Mutations in a minibinder designed against dephospho-CoA kinase

The target is dephospho-CoA kinase from Gammaproteobacteria.

Target sequence: MLAIGLTGGIGSGKTQVSDHFAELGVPIIDTDIIARERVAPGQPALADIATAFGRDILTPEGHLNRRALRQLIFDQPDKRRQLEEILHPRIRAEVRSRLRTLATPWCIIVIPLLLESTQQDLVQRILLVDAPAELQLSRTMLRDNVEADEVRKIMASQASRQSRLDLADDVIVNEGSLEQLWQEVEKMYQFYNHLASSCQNH

Starting binder sequence: MKEKIKKVRDKFLDNVPDDIDFEGLYLFFVEFMGELKSILEEHGEGSEEEIDEFVKDFSRGFEFYMFLLFDEYDESNQ

Co-folded model of the target and the binder:
Amino acid sequence: MLAIGLTGGIGSGKTQVSDHFAELGVPIIDTDIIARERVAPGQPALADIATAFGRDILTPEGHLNRRALRQLIFDQPDKRRQLEEILHPRIRAEVRSRLRTLATPWCIIVIPLLLESTQQDLVQRILLVDAPAELQLSRTMLRDNVEADEVRKIMASQASRQSRLDLADDVIVNEGSLEQLWQEVEKMYQFYNHLASSCQNH
Amino acid sequence: MKEKIKKVRDKFLDNVPDDIDFEGLYLFFVEFMGELKSILEEHGEGSEEEIDEFVKDFSRGFEFYMFLLFDEYDESNQ
């Protein structure tokens, strides 16, 4: 099984890419969905989180308390890592379980935290959806009348885009046109079909 | 320096509306990261690499939070 890790920054168009791969018949394992399922009310991981961090991490209705979670994650890196250690093994086990049930030669695994993630051993190649800073800025400015200079300064200070480019085996550049984006997906679809055929000769 | 960073973080967390959506929270975070990096550079206590590592780790925490709580992590580009 050839597993392709799909990643991209906020505003990159990653969801449109994964949706089009799905339309072409490619199985999608979305770790965002898996993670949210694992912290739904009644899930064992949520009980472990409450044991580790106290009952205030939950609302009275049994959901993760958004305010408490924000404070936990940003308080100290050790607490965030402890939370990750509760969740990551469960996410990994579910991904591996789904991979075992697939009959296709390859699939997409959506992994939004792929940078510095220990989940790189789940995938054989990394596909990045990349968008120019101007496109991402335009998308964020339309919502809240945020000063363009302020957003531009903040995005220019982010180092993560280059780190994602350095890790990627393949890149889809989103230039803003949905038709252009779909053409890039279709090119990658053909490439991965051929690549998966080569892996079967092992 | 760590206490000043904590104060800036606490101001960010205290000012985030409870009903904020994904795009609003992302804009809040982007503004916060710029402020944080500026403070770290002004104090000069870390190398450029150390400051970048701290900012990257904090950004990873934010992405993890968004990852857990919002269906729309990348859907804001509609």

All structures and effects on binding described here come from computation, and none has been measured in an experiment.

The first variant, p.Leu27Tyr + p.Asp57Trp, puts large aromatic side chains on binder helices 2 and 3. Neither original residue has assignable contacts, because the starting design cannot be placed reliably on the target. The variant ranks worse. Its placement is also uncertain, so contacts offer no explanation, and the starting sequence remains the working design.

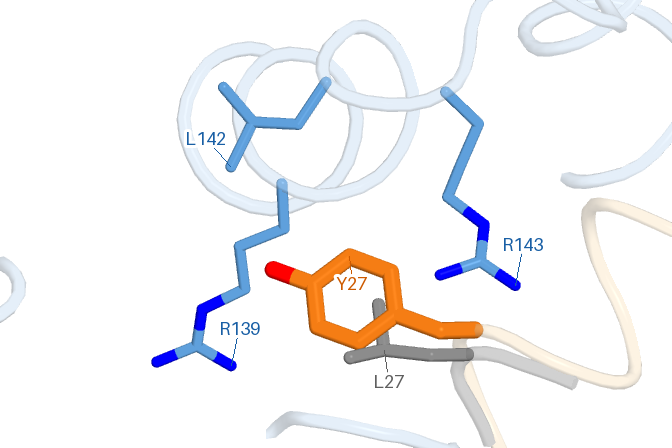
The p.Leu27Tyr site near target Arg139, Leu142 and Arg143, with the old binder laid onto the new pose, the old side chain gray, the new one orange and target residues blue. Dashes in these pictures mark polar contacts in a single prediction; a bond that most other predictions lack is treated as absent in the text.

The variant p.Arg60Tyr + p.Phe70Tyr + p.Asp71Glu alters helix 3, the following loop and helix 4, again at positions without defined partners. It ranks better and becomes the working design. Binder Tyr60 lies against target Glu116, and binder Glu71 against target Arg36. Binder Tyr70 rests on and hydrogen-bonds to target Arg66, while its backbone bonds to target Arg36. These contacts may help settle the binder in one orientation, though no single mutation can be credited.

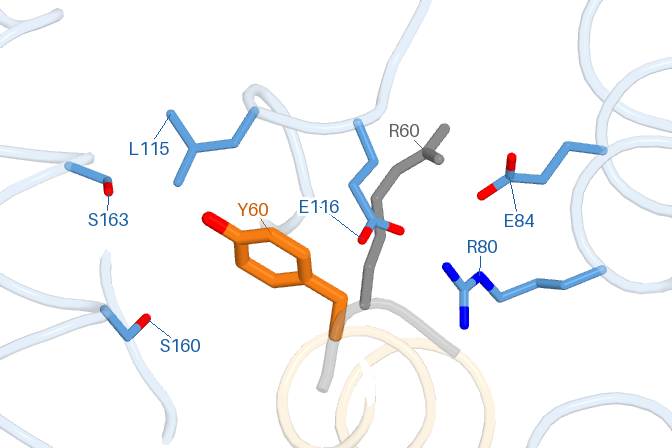
The p.Arg60Tyr site with target Arg80, Glu84, Leu115 and Glu116.

In helix 2, p.Phe22Ile replaces a ring that touches Ile10 in a target loop. The mutation is computed to be unfavorable and is dropped. The binder no longer has a dependable placement, suggesting that the smaller, β-branched isoleucine cannot stand in for the ring, either against the target or within the binder's own fold.

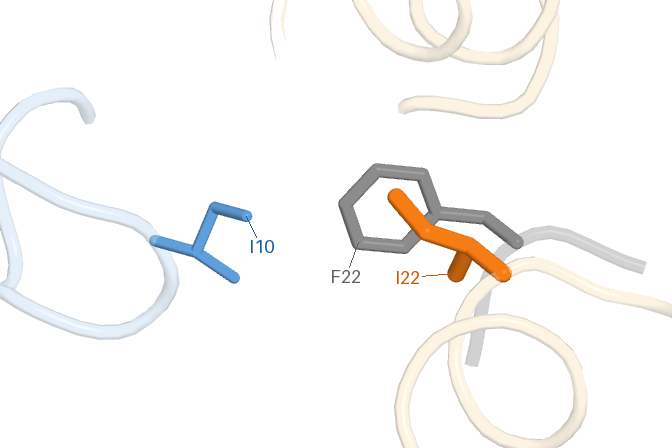
The p.Phe22Ile site beside target Ile10.

At the end of helix 3, p.Leu69Tyr changes a leucine that nestles against target Leu64, Arg66 and Leu69 and hydrogen-bonds to that arginine through its backbone. This variant ranks worse, so leucine stays. The complex becomes too uncertain to assign contacts; a rigid ring with a polar tip may fit poorly into this largely aliphatic patch.

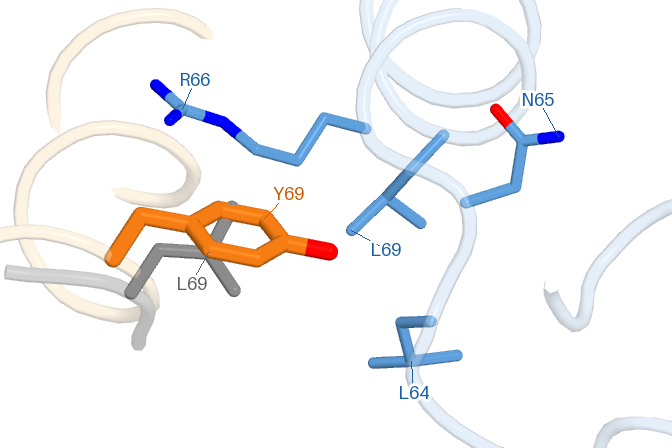
The p.Leu69Tyr site with target Leu64, Asn65, Arg66 and Leu69.

The mutation p.Leu69Met changes the same binder leucine, still set against target Leu64, Arg66 and Leu69. It is computed to be favorable and is carried forward. Methionine keeps all of these partners and the backbone hydrogen bond. The gain therefore probably reflects fit, with a flexible, unbranched hydrophobic chain following the surface more closely.

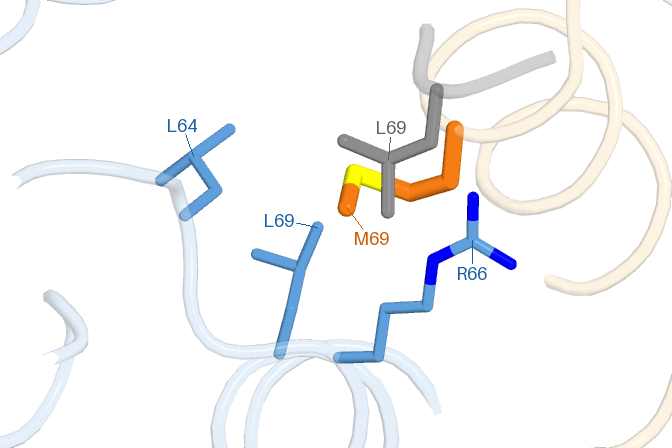
The p.Leu69Met site with target Leu64, Arg66 and Leu69.

Also in helix 3, p.Phe67Ser removes a ring that contacts target Asp32, Ala35, Pro112 and Leu114, at a position whose backbone bonds to target Arg36. The variant ranks better, and serine joins the working design. Only the backbone bond survives at this position. Elsewhere, binder Tyr73 reaches target Pro112 and binder Met66 leaves target Ile10. Despite its contacts, the phenylalanine may have crowded the site or shielded the target's aspartate from water.

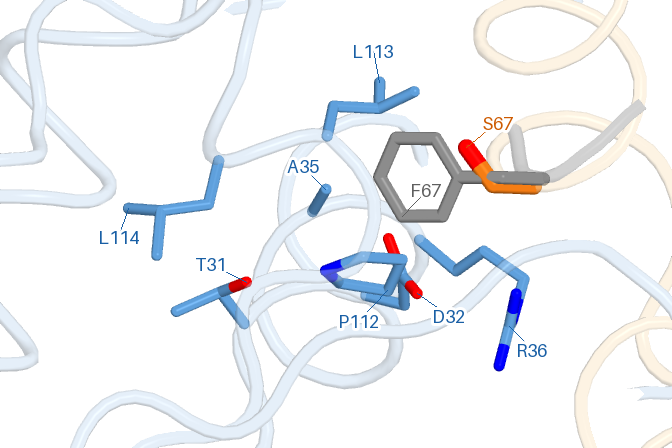
The p.Phe67Ser site among target Asp32, Ala35, Arg36, Pro112 and Leu114.

The variant p.Val16Thr + p.Glu23Met + p.Met69Glu changes a loop valine touching target Arg70, a helix 2 glutamate touching target Met141, and the methionine on target Leu64, Arg66 and Leu69. It ranks far worse and is discarded. Binder Thr16 adds a backbone bond to target Arg70, and binder Met23 shifts to target Arg143. Binder Glu69 forms a salt bridge with target Arg66 but loses target Leu64. Binder Tyr26, Leu27 and Glu63 also lose packing contacts. A charge in the aliphatic patch is a plausible cause, although the mutations are not tested separately.

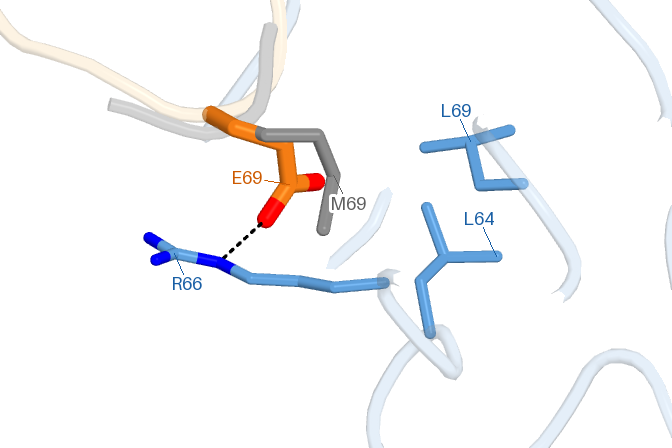
The p.Met69Glu site with target Leu64, Arg66 and Leu69.

In p.Tyr26Leu + p.Ser76Ala, the helix 2 tyrosine being replaced lies across target Ile10, Leu137 and Thr140, while the helix 4 serine only grazes target Ile10, Gly11, Arg139 and Thr140. The pair is computed to be unfavorable and is not kept. Binder Leu26 retains only target Thr140, and binder Ala76 remains marginal. Binder Glu23 and Leu27 both lose target Met141. Leucine may be too short to span this surface, though the serine's removal could also contribute.

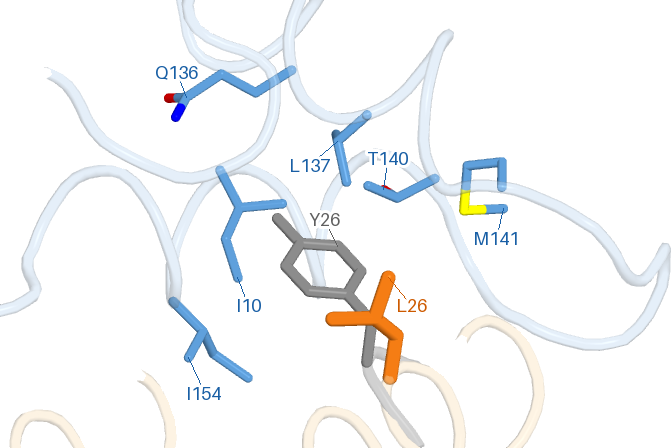
The p.Tyr26Leu site with target Ile10, Leu137, Thr140 and Met141.

The variant p.Arg9Leu + p.Leu40Ile + p.Asp52Asn + p.Gly61Ala spans helices 1 to 3. Binder Arg9 touches target Asp75 and bonds to the backbone of target Phe74, while binder Gly61 just brushes target Ile73, Phe74 and Arg80. Binder positions 40 and 52 have no lasting target contact. The combination ranks better, and all four mutations are retained. Binder Ala61 now sits firmly against the residues that glycine brushed, binder Leu9 touches target Asp75, and the other two sites stay off the interface. Binder Lys6 also gains a salt bridge to target Asp75. Alanine may fill a small gap and steady helix 3, but its share of the gain is unknown.

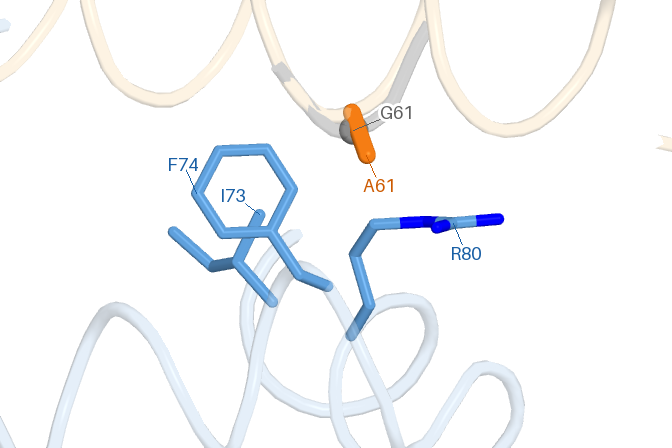
The p.Gly61Ala site facing target Ile73, Phe74 and Arg80.

In the loop after helix 3, p.Tyr70Glu replaces a tyrosine that leans on target Arg66 and bonds through its backbone to target Arg36. The result ranks worse, leaving the working design unchanged. Glutamate forms a salt bridge with target Arg66, but both earlier interactions disappear, and binder Tyr73 loses target Ile10, Lys14 and Asp32. An ion pair seems a poor substitute for a ring lying along the arginine.

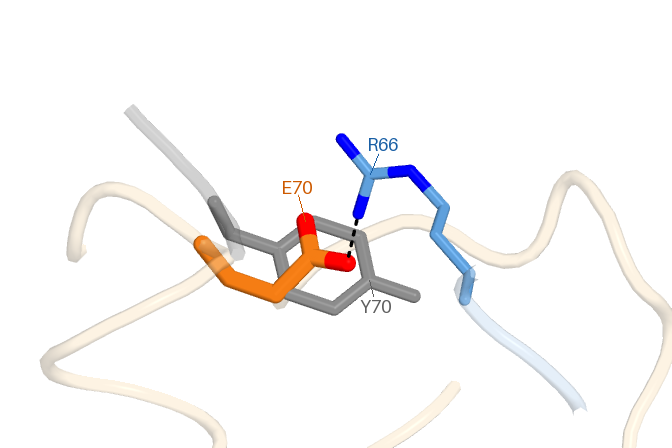
The p.Tyr70Glu site beside target Arg66.

On helix 2, p.Lys37Glu + p.Ile39Leu changes a lysine touching target Arg152 and Ala156 and an isoleucine with no persistent target partner. This variant is computed to be favorable and becomes the working design. Binder Glu37 forms a salt bridge with target Arg152, and binder Glu31 gains one with target Lys153, while binder Leu39 stays out of contact. Turning charge repulsion into attraction is the likely reason, though an indirect effect of the leucine is possible.

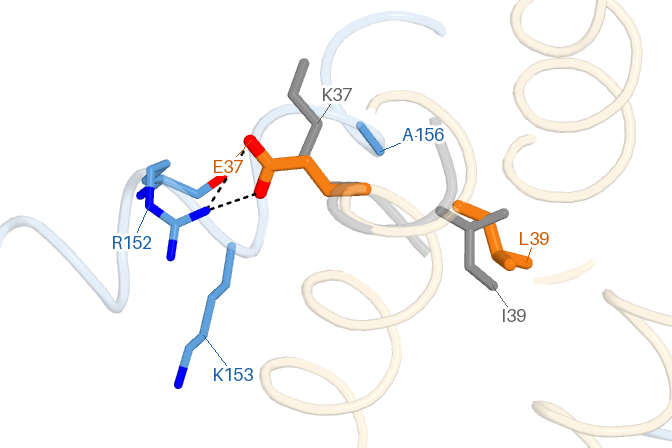
The p.Lys37Glu + p.Ile39Leu sites with target Arg152, Lys153 and Ala156.

The mutation p.Glu31Asp shortens the helix 2 glutamate that both lies against and pairs with target Lys153. The ranking is essentially unchanged, and glutamate is kept. Aspartate preserves the salt bridge without the packing, and binder Asn77 loses a hydrogen bond to target Ser12. Charge appears to matter more than length here.

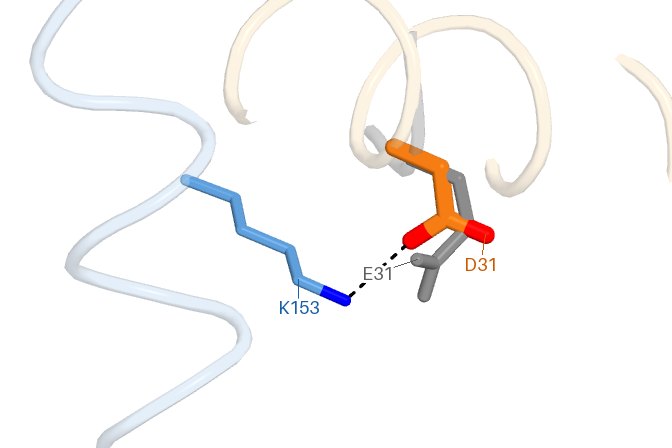
The p.Glu31Asp site beside target Lys153.

With p.Tyr70Gln, a neutral amide replaces the loop tyrosine resting on target Arg66. The variant ranks far worse and is set aside. Glutamine leaves that arginine and only skims target Arg36, while binder Val30 loses its packing and binder Glu31 its salt bridge with target Lys153. Since both glutamate and glutamine fall short, the ring's broad surface probably helps position the binder.

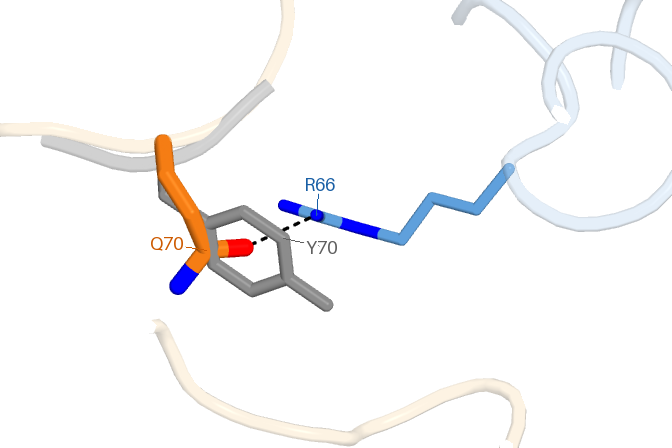
The p.Tyr70Gln site beside target Arg66.

In helix 2, p.Met33His exchanges a methionine that touches target Ser157. This is computed to be unfavorable, so methionine remains. Histidine finds no stable target partner, and the salt bridges from binder Glu31 and Glu37 to target Lys153 and Arg152 are lost. The shorter, more polar side chain may unseat this stretch of helix.

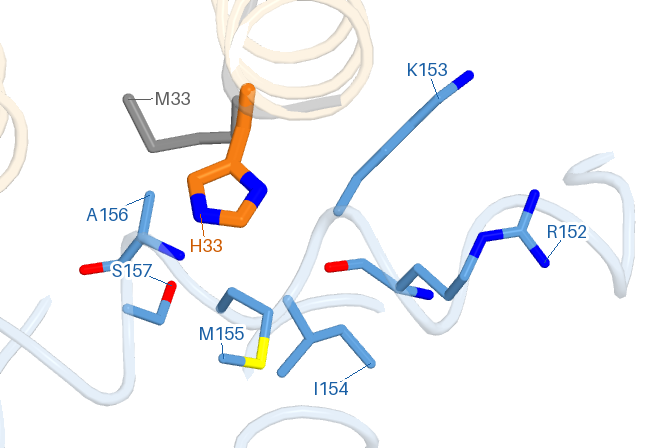
The p.Met33His site along target Arg152 to Ser157.

The variant p.Glu37Lys + p.Ala61Thr changes the glutamate paired with target Arg152 and the alanine seated against target Ile73, Phe74 and Arg80. It ranks worse, and neither mutation is adopted. Binder Lys37 makes no sustained contact. Binder Thr61 keeps alanine's partners and adds a hydrogen bond to target Arg80, but binder Leu9 and Leu13 lose contacts around target Phe74. The lost salt bridge fits the earlier result at binder position 37, although threonine's bulk could also be responsible.

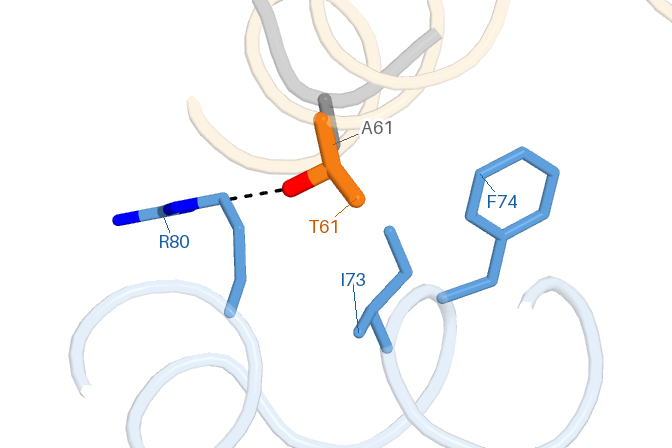
The p.Ala61Thr site facing target Ile73, Phe74 and Arg80.

In helix 1, p.Leu9Thr replaces a leucine that now contacts target Phe74 and Asp75. The mutation is computed to be unfavorable and is not retained. Threonine has no steady hold on the target, and both the backbone bond from binder Val16 to target Arg67 and the salt bridge from binder Glu37 to target Arg152 disappear. Arginine and leucine both reach the target from here, so threonine is probably too short.

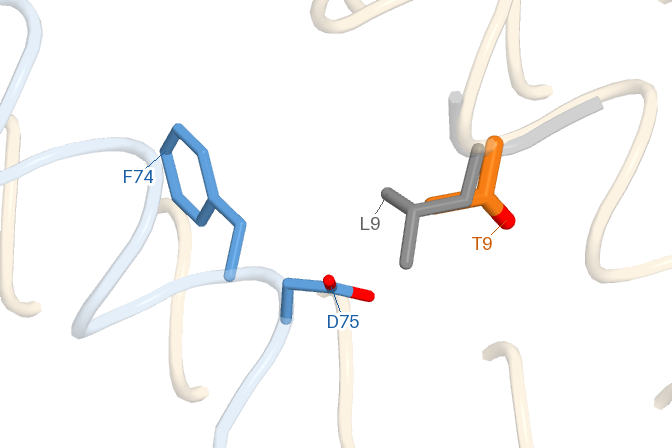
The p.Leu9Thr site with target Phe74 and Asp75.

The best design overall carries p.Arg9Leu + p.Lys37Glu + p.Ile39Leu + p.Leu40Ile + p.Asp52Asn + p.Arg60Tyr + p.Gly61Ala + p.Phe67Ser + p.Leu69Met + p.Phe70Tyr + p.Asp71Glu. It ranks far better than the start, and its interface is predicted with confidence.

Final binder sequence: MKEKIKKVLDKFLDNVPDDIDFEGLYLFFVEFMGELESLIEEHGEGSEEEINEFVKDFSYAFEFYMSLMYEEYDESNQ

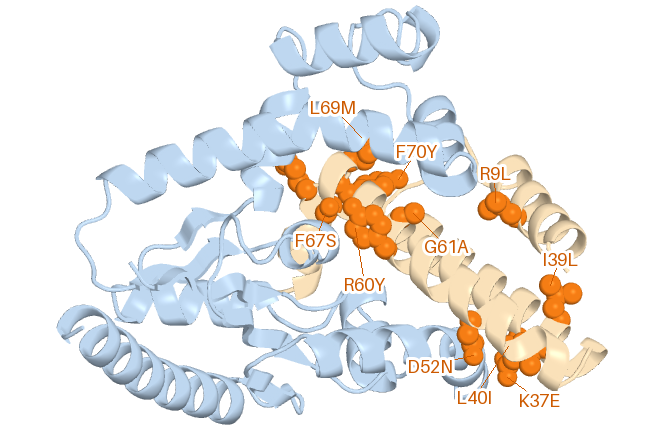
The whole final complex, with the target pale blue, the binder pale orange and side chains that differ from the start as orange spheres.

The predictions favor a binder whose helix 3 covers the target surface around Ile73, Phe74 and Arg80, using aromatic residues at binder positions 58, 60, 62, 64 and 65 and a small alanine at 61. Binder Leu9, Phe12 and Leu13 meet target Phe74 from helix 1. Around target Arg66, the preferred binder residues are a flexible, hydrophobic methionine at 69 and tyrosine at 70, with a small serine nearby at 67. On binder helix 2, the favored design has rings at 22 and 26 near target Thr140, methionine at 33, and acidic residues at 31 and 37 opposite target Lys153 and Arg152. Binder Asn77, never varied, hydrogen-bonds to the target loop from Gly11 to Gly13.

Single mutations argue against isoleucine at binder position 22, threonine at 9, histidine at 33, phenylalanine at 67, tyrosine at 69, and glutamate or glutamine at 70. Combined mutations argue less firmly against leucine at 26, lysine at 37 and glutamate at 69. On this target, the predictions favor a new salt bridge where it replaces a like-charge pairing, but not where it costs hydrophobic or aromatic packing.